Designing a minibinder against a Bacteroidota endonuclease domain protein

The target is a CD-NTase associated protein 4-like DNA endonuclease domain-containing protein from Bacteroidota.

Target sequence: MMIKRIKSHKVLADFVEDTCCENEICVTFDDGISSSDYVIIKVDNYYNSLNIEERPASIDCLIIRKCIKTGYGLTLVELKKTDTGKGFEVENMQEKFKTTLYDFMKNRFKNPLDINYSEIKLFFVSRQEIHKRDLGLKMEVLINTRFRFNDRTLMIIPKMPTPTIKNCYS

Starting binder, the first reference: MRRRRRIVVERIISREDREGLSPEEIREVIDDARGDVMDFLGLLLHNIDLRLFKDVRVRISERREGDDLVVELEIDLELR

Co-folded model of the target and the binder:
């Protein structure tokens, strides 16, 4: 049982949390999804715990949930506070998803994370104000970035706070 | 200082995304992808000053690319 294995994993268990929230920016789950059927890993907390001089950038939350029939759905979540006028850096956001997909999941924690998921979503969750100063140019570049994983082409989906993670049917 | 801006957003639904699903479930996957591109449209339109544009055209379409289904949002903006 993958979810139980993660929650009891020698290293990953230390980074499992009950919620995916940062500075009032959160993700929620559809009412039909039991807490025993998902796990939330705080990936940025893992990399911040490493005793290295230059830590890789990573996303905030990696979420795995059991699908209705069989298999598992994966959701990667970057939460970005927008109370400043600074916005975001496209290359930094791209790096966060790359590090999580290719280093965290495919290298460091290949067991148990490198499986064939039935659904994969990449969320960038922010308030609208983050996009005002660039007239949507940074967002356009970001959402057209492509990642290859599980023989899929993945693309980042912008979301308003607080998106709901839905059931996967597989 | 005339400018047209074309923005294209795609959501790709692979064969793997559809494996083992009924036709009704596949429709829901497609509808979810359509919702994702519509959410982007909402974010874009909220963040631009529409008074700067004399024309805004929006098209959502679906197509096949090999074994993939592609939901595409195309937005054409023409400056005044």
């Amino acid at each position: 049982m993958m979810i139980k294995r993660i929650k009891s994993h020698k290293v990953l268990a230390d980074f499992v949390e009950d919620t995916c929230c940062e500075n009032e920016i959160c993700v929620t789950f559809d009412d039909g999804i039991s807490s025993s059927d998902y796990v939330i890993i705080k990936v940025d907390n893992y990399y911040n715990s490493l005793n290295i001089e230059e830590r890789p950038a990573s996303i905030d939350c990696l979420i795995i949930r059991k699908c209705i029939k069989t298999g598992y759905g994966l959701t990667l979540v970057e939460l970005k506070k927008t109370d400043t006028g600074k916005g975001f850096e496209v290359e930094n956001m791209q790096e966060k998803f790359k590090t999580t997909l290719y280093d965290f999941m495919k290298n460091r924690f290949k067991n148990p994370l490198d499986i064939n998921y039935s659904e994969i979503k990449l969320f960038f969750v922010s308030r609208q104000e983050i996009h005002k100063r660039d007239l949507g140019l940074k967002m356009e570049v970001l959402i057209n970035t492509r990642f290859r994983f599980n023989d899929r082409t993945l693309m980042i989906i912008p979301k308003m706070p607080t998106p709901t993670i839905k059931n996967c049917y597989s | 200082m005339r400018r047209r801006r074309r923005i294209v957003v795609e959501r790709i639904i692979s064969r793997e995304d559809r494996e083992g699903l009924s036709p009704e479930e596949i429709r829901e996957v497609i509808d979810d992808a359509r919702g994702d591109v519509m959410d982007f449209l909402g974010l874009l339109l909220h963040n631009i000053d529409l008074r700067l544009f004399k024309d805004v055209r929006v098209r959502i379409s679906e197509r096949r690319e090999g074994d993939d289904l592609v939901v595409e949002l195309e937005i054409d903006l023409e400056l005044r």

All structures and binding effects here are model predictions, and experiments might show something different.

Q: Glu28, in the binder's helix, rests against target Tyr169. Is Glu28Arg harmful or helpful?

A: Neither, apparently: predicted binding is about level, and the reference stays. Arg28 also meets target Tyr169, suggesting that this contact depends little on charge.

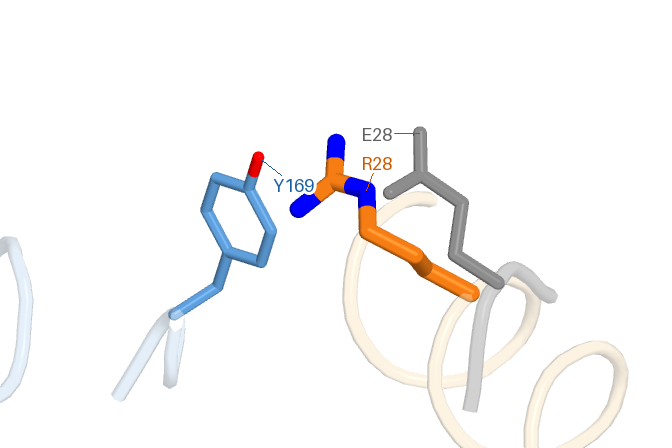
Glu28Arg beside target Tyr169, with the old side chain gray, the new one orange and the target blue. Here and below, any dashes link polar atoms that lie close in one sampled model; the text follows the consensus of the predictions, so the two can differ.

Q: Binder loop residue Glu16 lies against the like-charged target Asp151, while helix residues His46 and Asn47 touch target Gln128 and His131, respectively. Say whether Glu16Asp, His46Leu and Asn47Asp together raise binding.

A: They don't; they lower predicted binding and are dropped. Leu46 and Asp47 keep the same partners, while Asp16 only grazes target Arg152. The contacts single out no culprit.

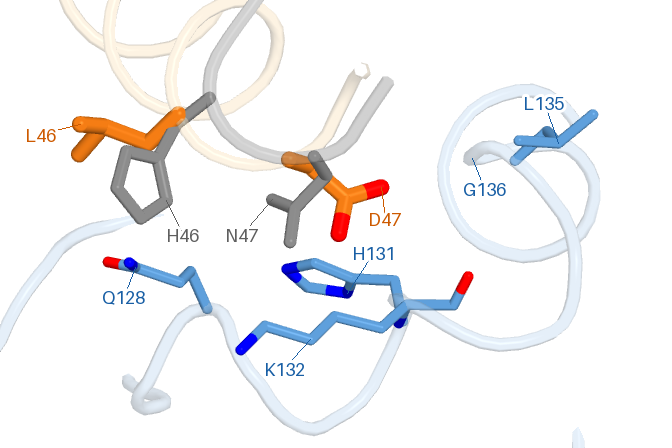
Asn47Asp and His46Leu near target Gln128, His131 and Lys132.

Q: Arg11, on the binder's first strand, hydrogen-bonds to the backbone of target Ile143 and Ile156 and touches Met155 and Ile157. Assume Arg11Leu is introduced with Glu16Met, which replaces the acid beside target Asp151. Is binding predicted to drop?

A: No, it's predicted to rise, and this variant becomes the reference. Leu11 keeps the contact with target Met155, while Met16 lies against target Asp151 and Arg152, forming a backbone hydrogen bond with the latter. Relieving charge repulsion may help, though neither replacement is tested alone.

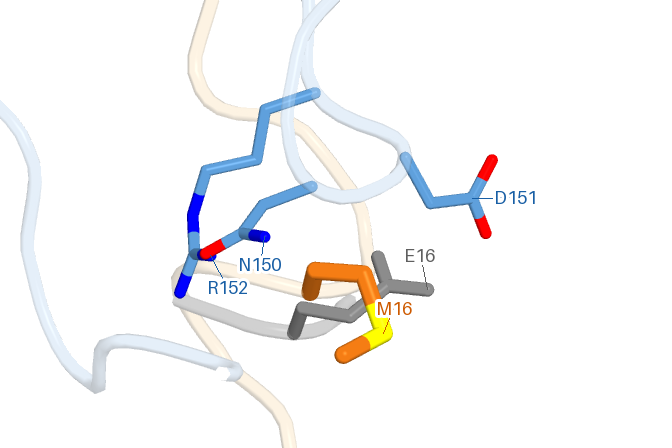
Glu16Met beside target Asn150, Asp151 and Arg152.

Q: Binder Asn47 sits against target His131. I'm worried Asn47Arg might wreck binding. Should I be?

A: Yes, binding is predicted to worsen, so Asn47 stays. Arginine merely brushes target His131, Lys132, Asp134 and Met139, perhaps being too long to settle here.

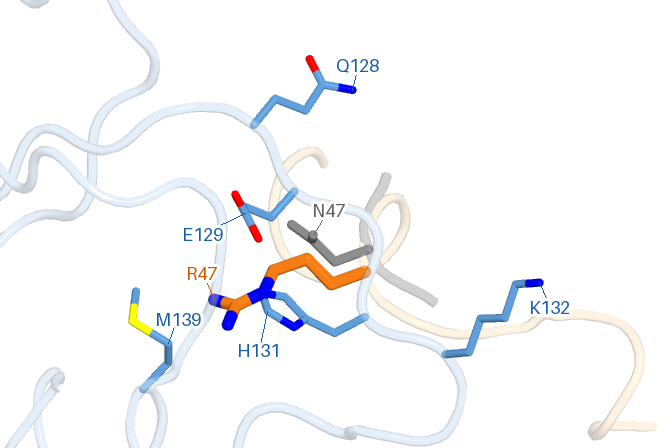
Asn47Arg near target His131, Lys132 and Met139.

Q: Binder Ile12 touches target Thr153, Asp36 forms salt bridges with target Lys121 and Lys159, and Leu43 nestles among target Gln128, Met139, Pro158 and Met160. Is combining Ile12Val, Asp36Glu and Leu43Phe harmful or helpful?

A: Very harmful, the prediction suggests, and the reference stays. No reliable bound arrangement emerges, so crowding by the two larger helix residues is only a guess.

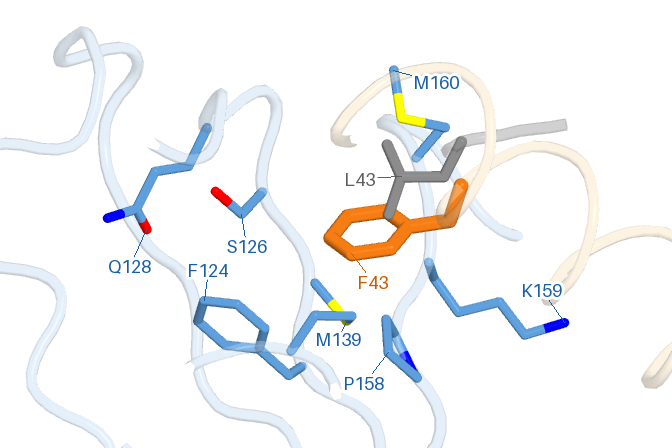
Leu43Phe among target Gln128, Met139, Pro158 and Met160.

Q: Val9, on the binder's first strand, touches target Ile143. Say whether Val9His raises binding.

A: It does in the prediction, giving a new reference. His9 still meets target Ile143, and binder Glu10 trades a backbone hydrogen bond for a salt bridge with target Arg146. The ring may cover the isoleucine better than valine does.

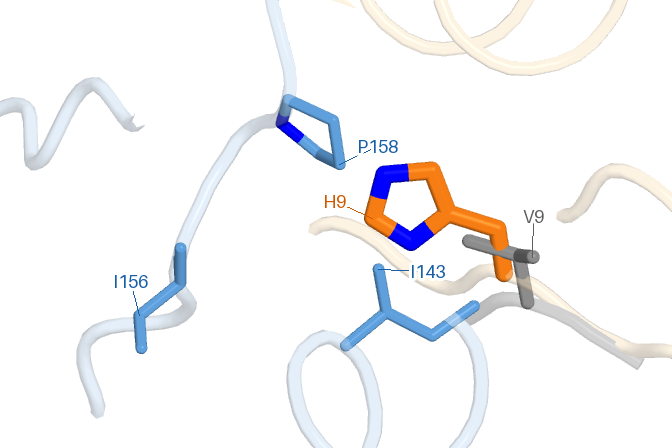
Val9His beside target Ile143, Ile156 and Pro158.

Q: Binder helix residue Ala33 has no stable target partner, while Asn47 touches target His131 and Lys132 and hydrogen-bonds to the latter's backbone. Assume Ala33Phe and Asn47Ala are introduced. Is binding predicted to drop?

A: No, it's predicted to stay about level, and the variant is set aside. Phe33 finds no partner, and Ala47 keeps only target His131. New hydrogen bonds from binder His9 to target Glu140 and Asn144 may offset the losses.

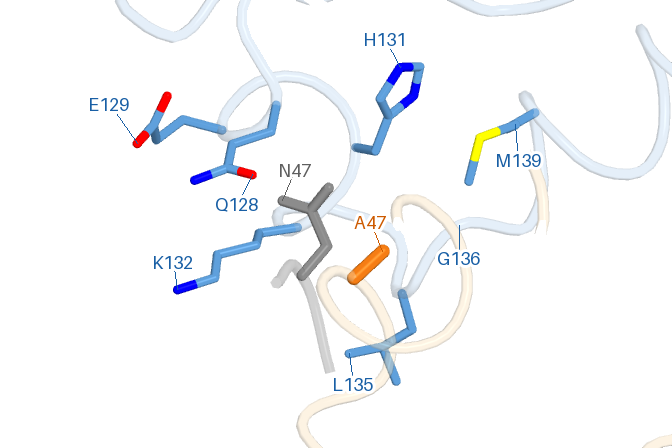
Asn47Ala near target Gln128, His131 and Lys132.

Q: Binder helix residue Phe40 lies on target Met139, Ile143 and Pro158. Should I worry about combining Phe40Tyr with Ala33Phe and Asn47Ala?

A: Yes, binding is predicted to worsen, and the reference stays. The other two replacements are neutral together, which implicates Tyr40. It touches the same nonpolar patch, where its hydroxyl is probably costly to bury.

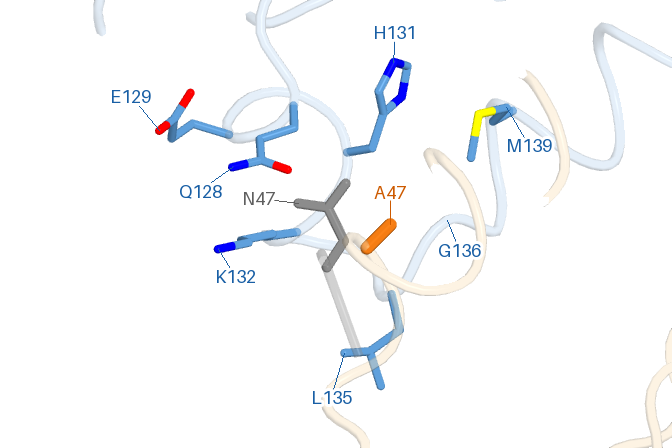
Asn47Ala with target His131, Lys132 and Met139.

Q: Binder strand residue Val8 only grazes target Ile143 and Asn144. Is Val8Ile harmful or helpful?

A: Harmful, apparently, with a large predicted loss, so Val8 stays. Ile8 makes no lasting contact, and binder Ile7 loses target Glu140. The strand may shift, but these contacts hardly explain so large an effect.

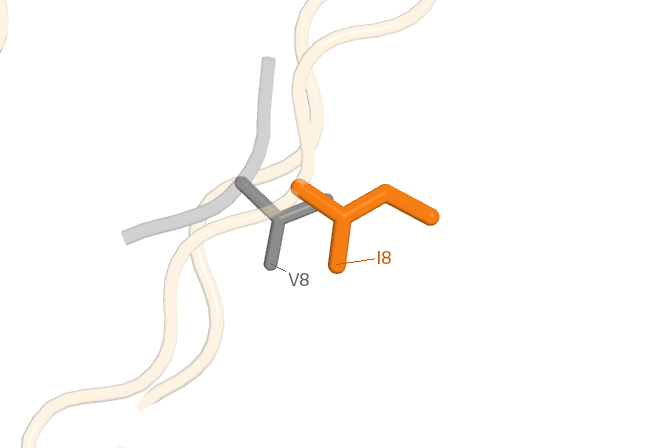
Val8Ile, with the old binder laid onto the new pose and no target residue near enough to draw.

Q: Binder His46 touches and hydrogen-bonds to target Gln128. Say whether His46Lys raises binding.

A: It doesn't; predicted binding is roughly flat, and His46 stays. Lysine loses the hydrogen bond but touches both target Gln128 and Met160, possibly an even trade.

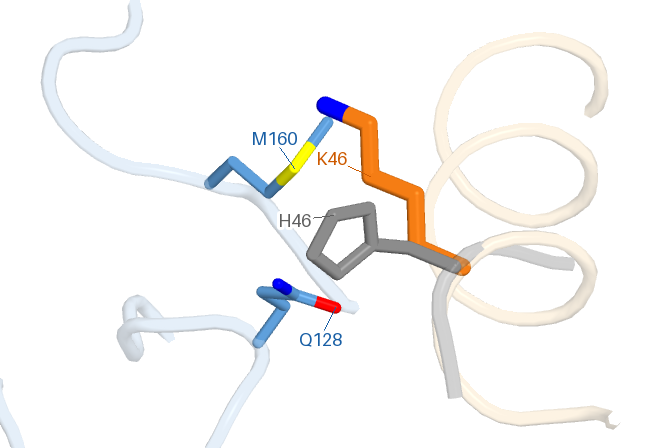
His46Lys beside target Gln128 and Met160.

Q: Binder Val8 skims the target, Glu10 pairs with target Arg146, and Met16 touches target Asn150, Asp151 and Arg152. Assume Val8Ser, Glu10Tyr and Met16Gln are introduced. Is binding predicted to drop?

A: No, it's predicted to hold about level, and none is kept. Ser8 makes a backbone hydrogen bond with target Glu140, Tyr10 hydrogen-bonds to target Arg146 and touches Met155, and Gln16 retains only target Asp151. Gains and losses may cancel.

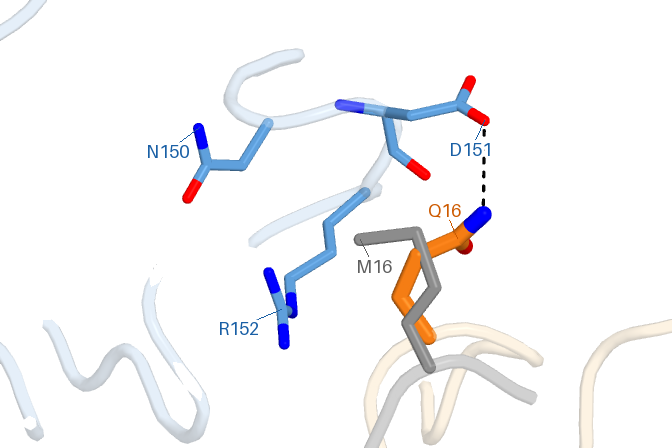
Met16Gln beside target Asn150, Asp151 and Arg152.

Q: Binder helix residue Asp32 forms salt bridges with target Lys121 and Lys166, and Leu43 covers the patch around target Pro158. I'm worried Asp32Ser with Leu43Ile might wreck binding. Should I be?

A: No, they seem to leave predicted binding alone, and the reference stays. Ser32 hydrogen-bonds to target Lys121, while Ile43 exchanges target Gln128 and His131 for Lys159. Those salt bridges look dispensable here.

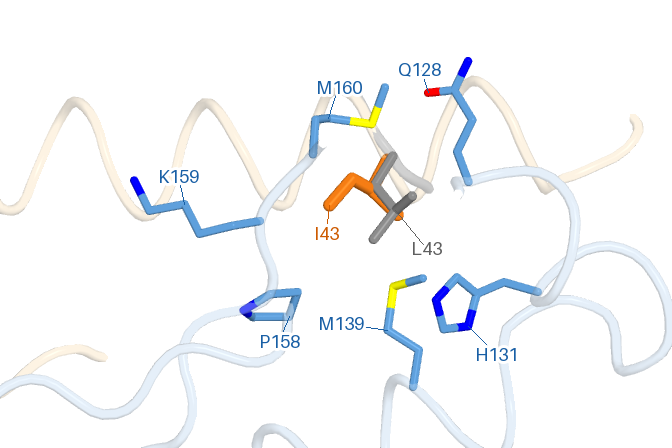
Leu43Ile among target Met139, Pro158, Lys159 and Met160.

Q: Binder strand residue Arg5 pairs with target Glu140 and hydrogen-bonds to the backbone of target Leu135. Binder Leu44 and Ile48 brush target Gly136 and Leu135, respectively. Are Arg5Met, Leu44Asn and Ile48Val together harmful or helpful?

A: Harmful, apparently: predicted binding falls sharply, and all are discarded. None of the new residues holds a target contact. Losing arginine's polar anchoring is a plausible cause, though it is not isolated.

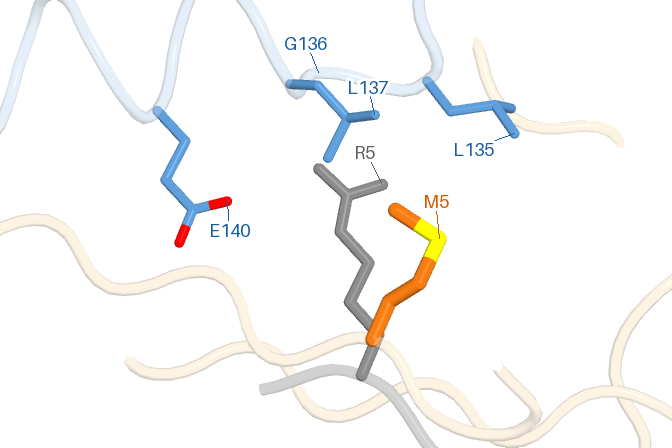
Arg5Met near target Leu135, Leu137 and Glu140.

Q: Binder loop residue Ser14 grazes target Arg152, Glu28 touches target Tyr169, and Phe40 spans target Met139, Ile143 and Pro158. Say whether Ser14Gly, Glu28Asn and Phe40Ala together raise binding.

A: They don't; they greatly lower predicted binding and are dropped. Gly14 has no stable partner, Asn28 keeps target Tyr169, and Ala40 reaches only target Pro158. Removing the ring probably leaves a hydrophobic gap, although the other replacements may contribute.

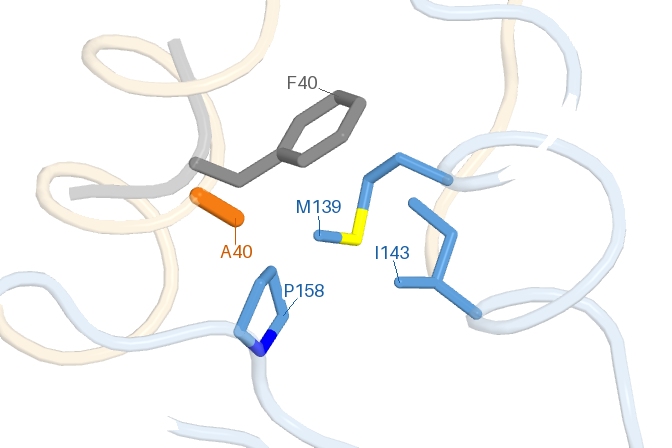
Phe40Ala beside target Met139, Ile143 and Pro158.

Q: Binder His9 touches target Ile143, while Asp36 bridges target Lys121 and Lys159 and rests on Ile157. Assume His9Arg and Asp36Pro are introduced. Is binding predicted to drop?

A: Yes, it's predicted to drop steeply, so the reference stays. The binder cannot be placed with confidence. Proline removes the acid and may distort the helix, but its effect cannot be separated from arginine's.

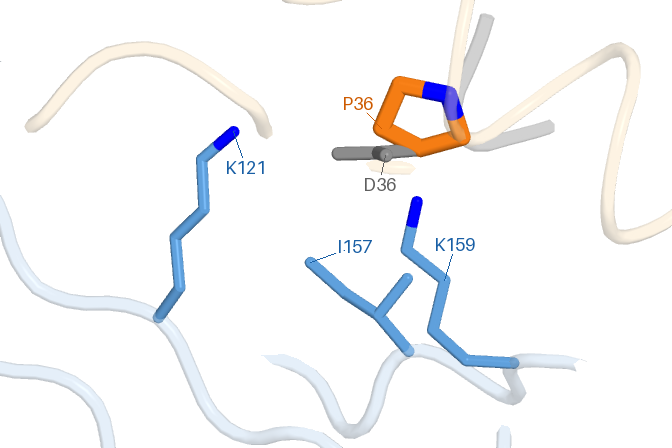
Asp36Pro, laid onto the earlier design's pose, near target Lys121, Ile157 and Lys159.

Q: Binder His9 meets target Ile143, Asp32 pairs with target Lys121 and Lys166, and Leu44 skims target Gly136. Should I worry about combining His9Tyr, Asp32Ser and Leu44Phe?

A: No, they are expected to enhance binding, and the variant becomes the reference. Tyr9 keeps target Ile143 and hydrogen-bonds to the backbone of Ile156, Ser32 hydrogen-bonds to target Lys121, and Phe44 reaches target Met139. The larger rings may fill spare room, though the credit cannot be divided.

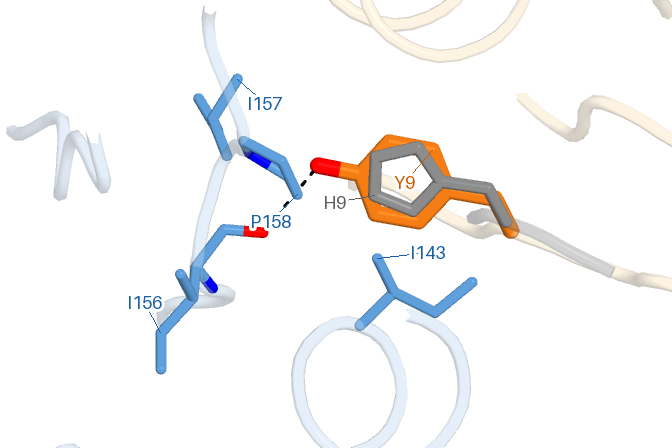
His9Tyr beside target Ile143, Ile156 and Pro158.

Q: Binder Leu43 touches target Gln128, His131, Met139, Pro158 and Met160. Is Leu43Val harmful or helpful?

A: Neither, apparently: predicted binding is similar, and the reference stays. Valine touches only target Pro158, Lys159 and Met160. A new contact between binder His46 and target Met160 may help compensate.

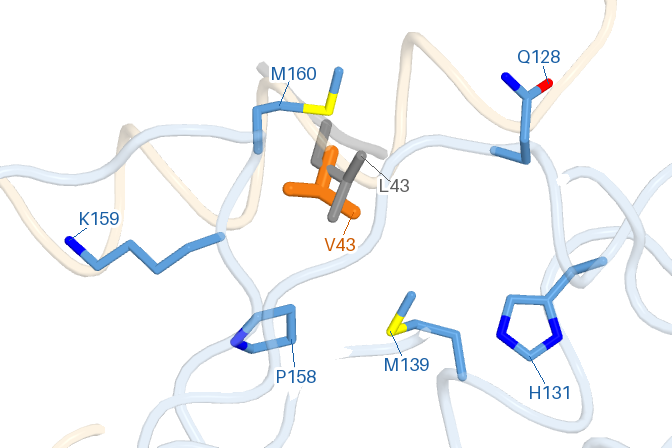
Leu43Val among target Met139, Pro158, Lys159 and Met160.

Q: Binder Leu43 occupies that same patch, while Asn47 touches target His131 and Lys132 and hydrogen-bonds to the backbone of target Gln128 and Lys132. Say whether Leu43Ile with Asn47Ala raises binding.

A: It does in the prediction, and both are kept. Ile43 swaps target Gln128 for Lys159, and Ala47 rests on target His131. Each also appears in an earlier neutral variant, so the gain may depend on their pairing or on neighbouring binder Phe44.

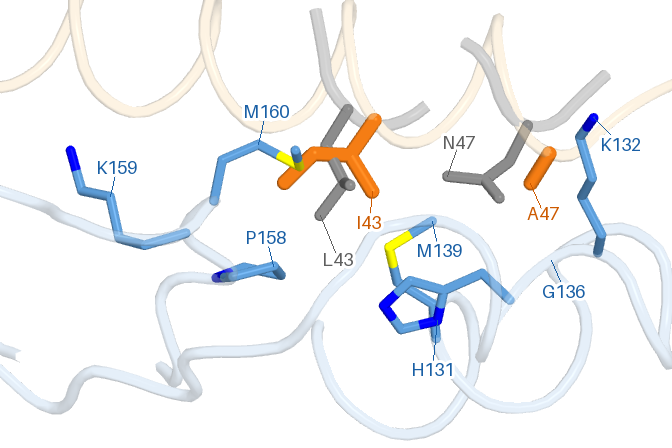
Leu43Ile and Asn47Ala near target His131, Met139, Pro158 and Lys159.

This last variant is the best overall and is predicted to bind far better than the start. It carries Val9Tyr, Arg11Leu, Glu16Met, Asp32Ser, Leu43Ile, Leu44Phe and Asn47Ala.

Final binder: MRRRRRIVYELIISRMDREGLSPEEIREVIDSARGDVMDFLGIFLHAIDLRLFKDVRVRISERREGDDLVVELEIDLELR

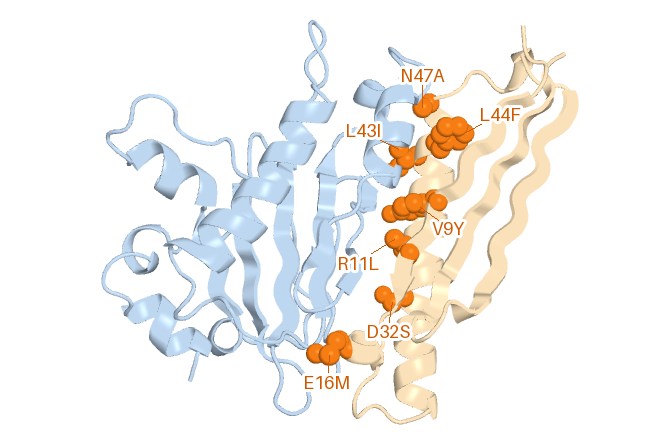
The final complex, with the target pale blue, the binder pale orange and side chains changed from the start as orange spheres.

The predictions favor a binder that covers the target's nonpolar Met139, Ile143, Pro158 and Met160. On the binder's helix, that means phenylalanine at 40 and a branched aliphatic residue at 43, accompanied in the best design by Phe44 and a small Ala47. On the strand and following loop, they favor an aromatic ring at 9 and uncharged residues at 11 and 16, facing target Met155 and Asp151.

Around this core, the favored designs keep salt bridges from binder Arg5 to target Glu140 and from binder Asp36 and Asp39 to the target's Lys121 and Lys159 patch. Binder positions 28, 32 and 46 appear more tolerant. The predictions argue against isoleucine at 8, tyrosine at 40 and arginine at 47. Less certainly, since these come with other replacements, they also disfavor shrinking Phe40, placing a ring at 43, or replacing Arg5 or Asp36.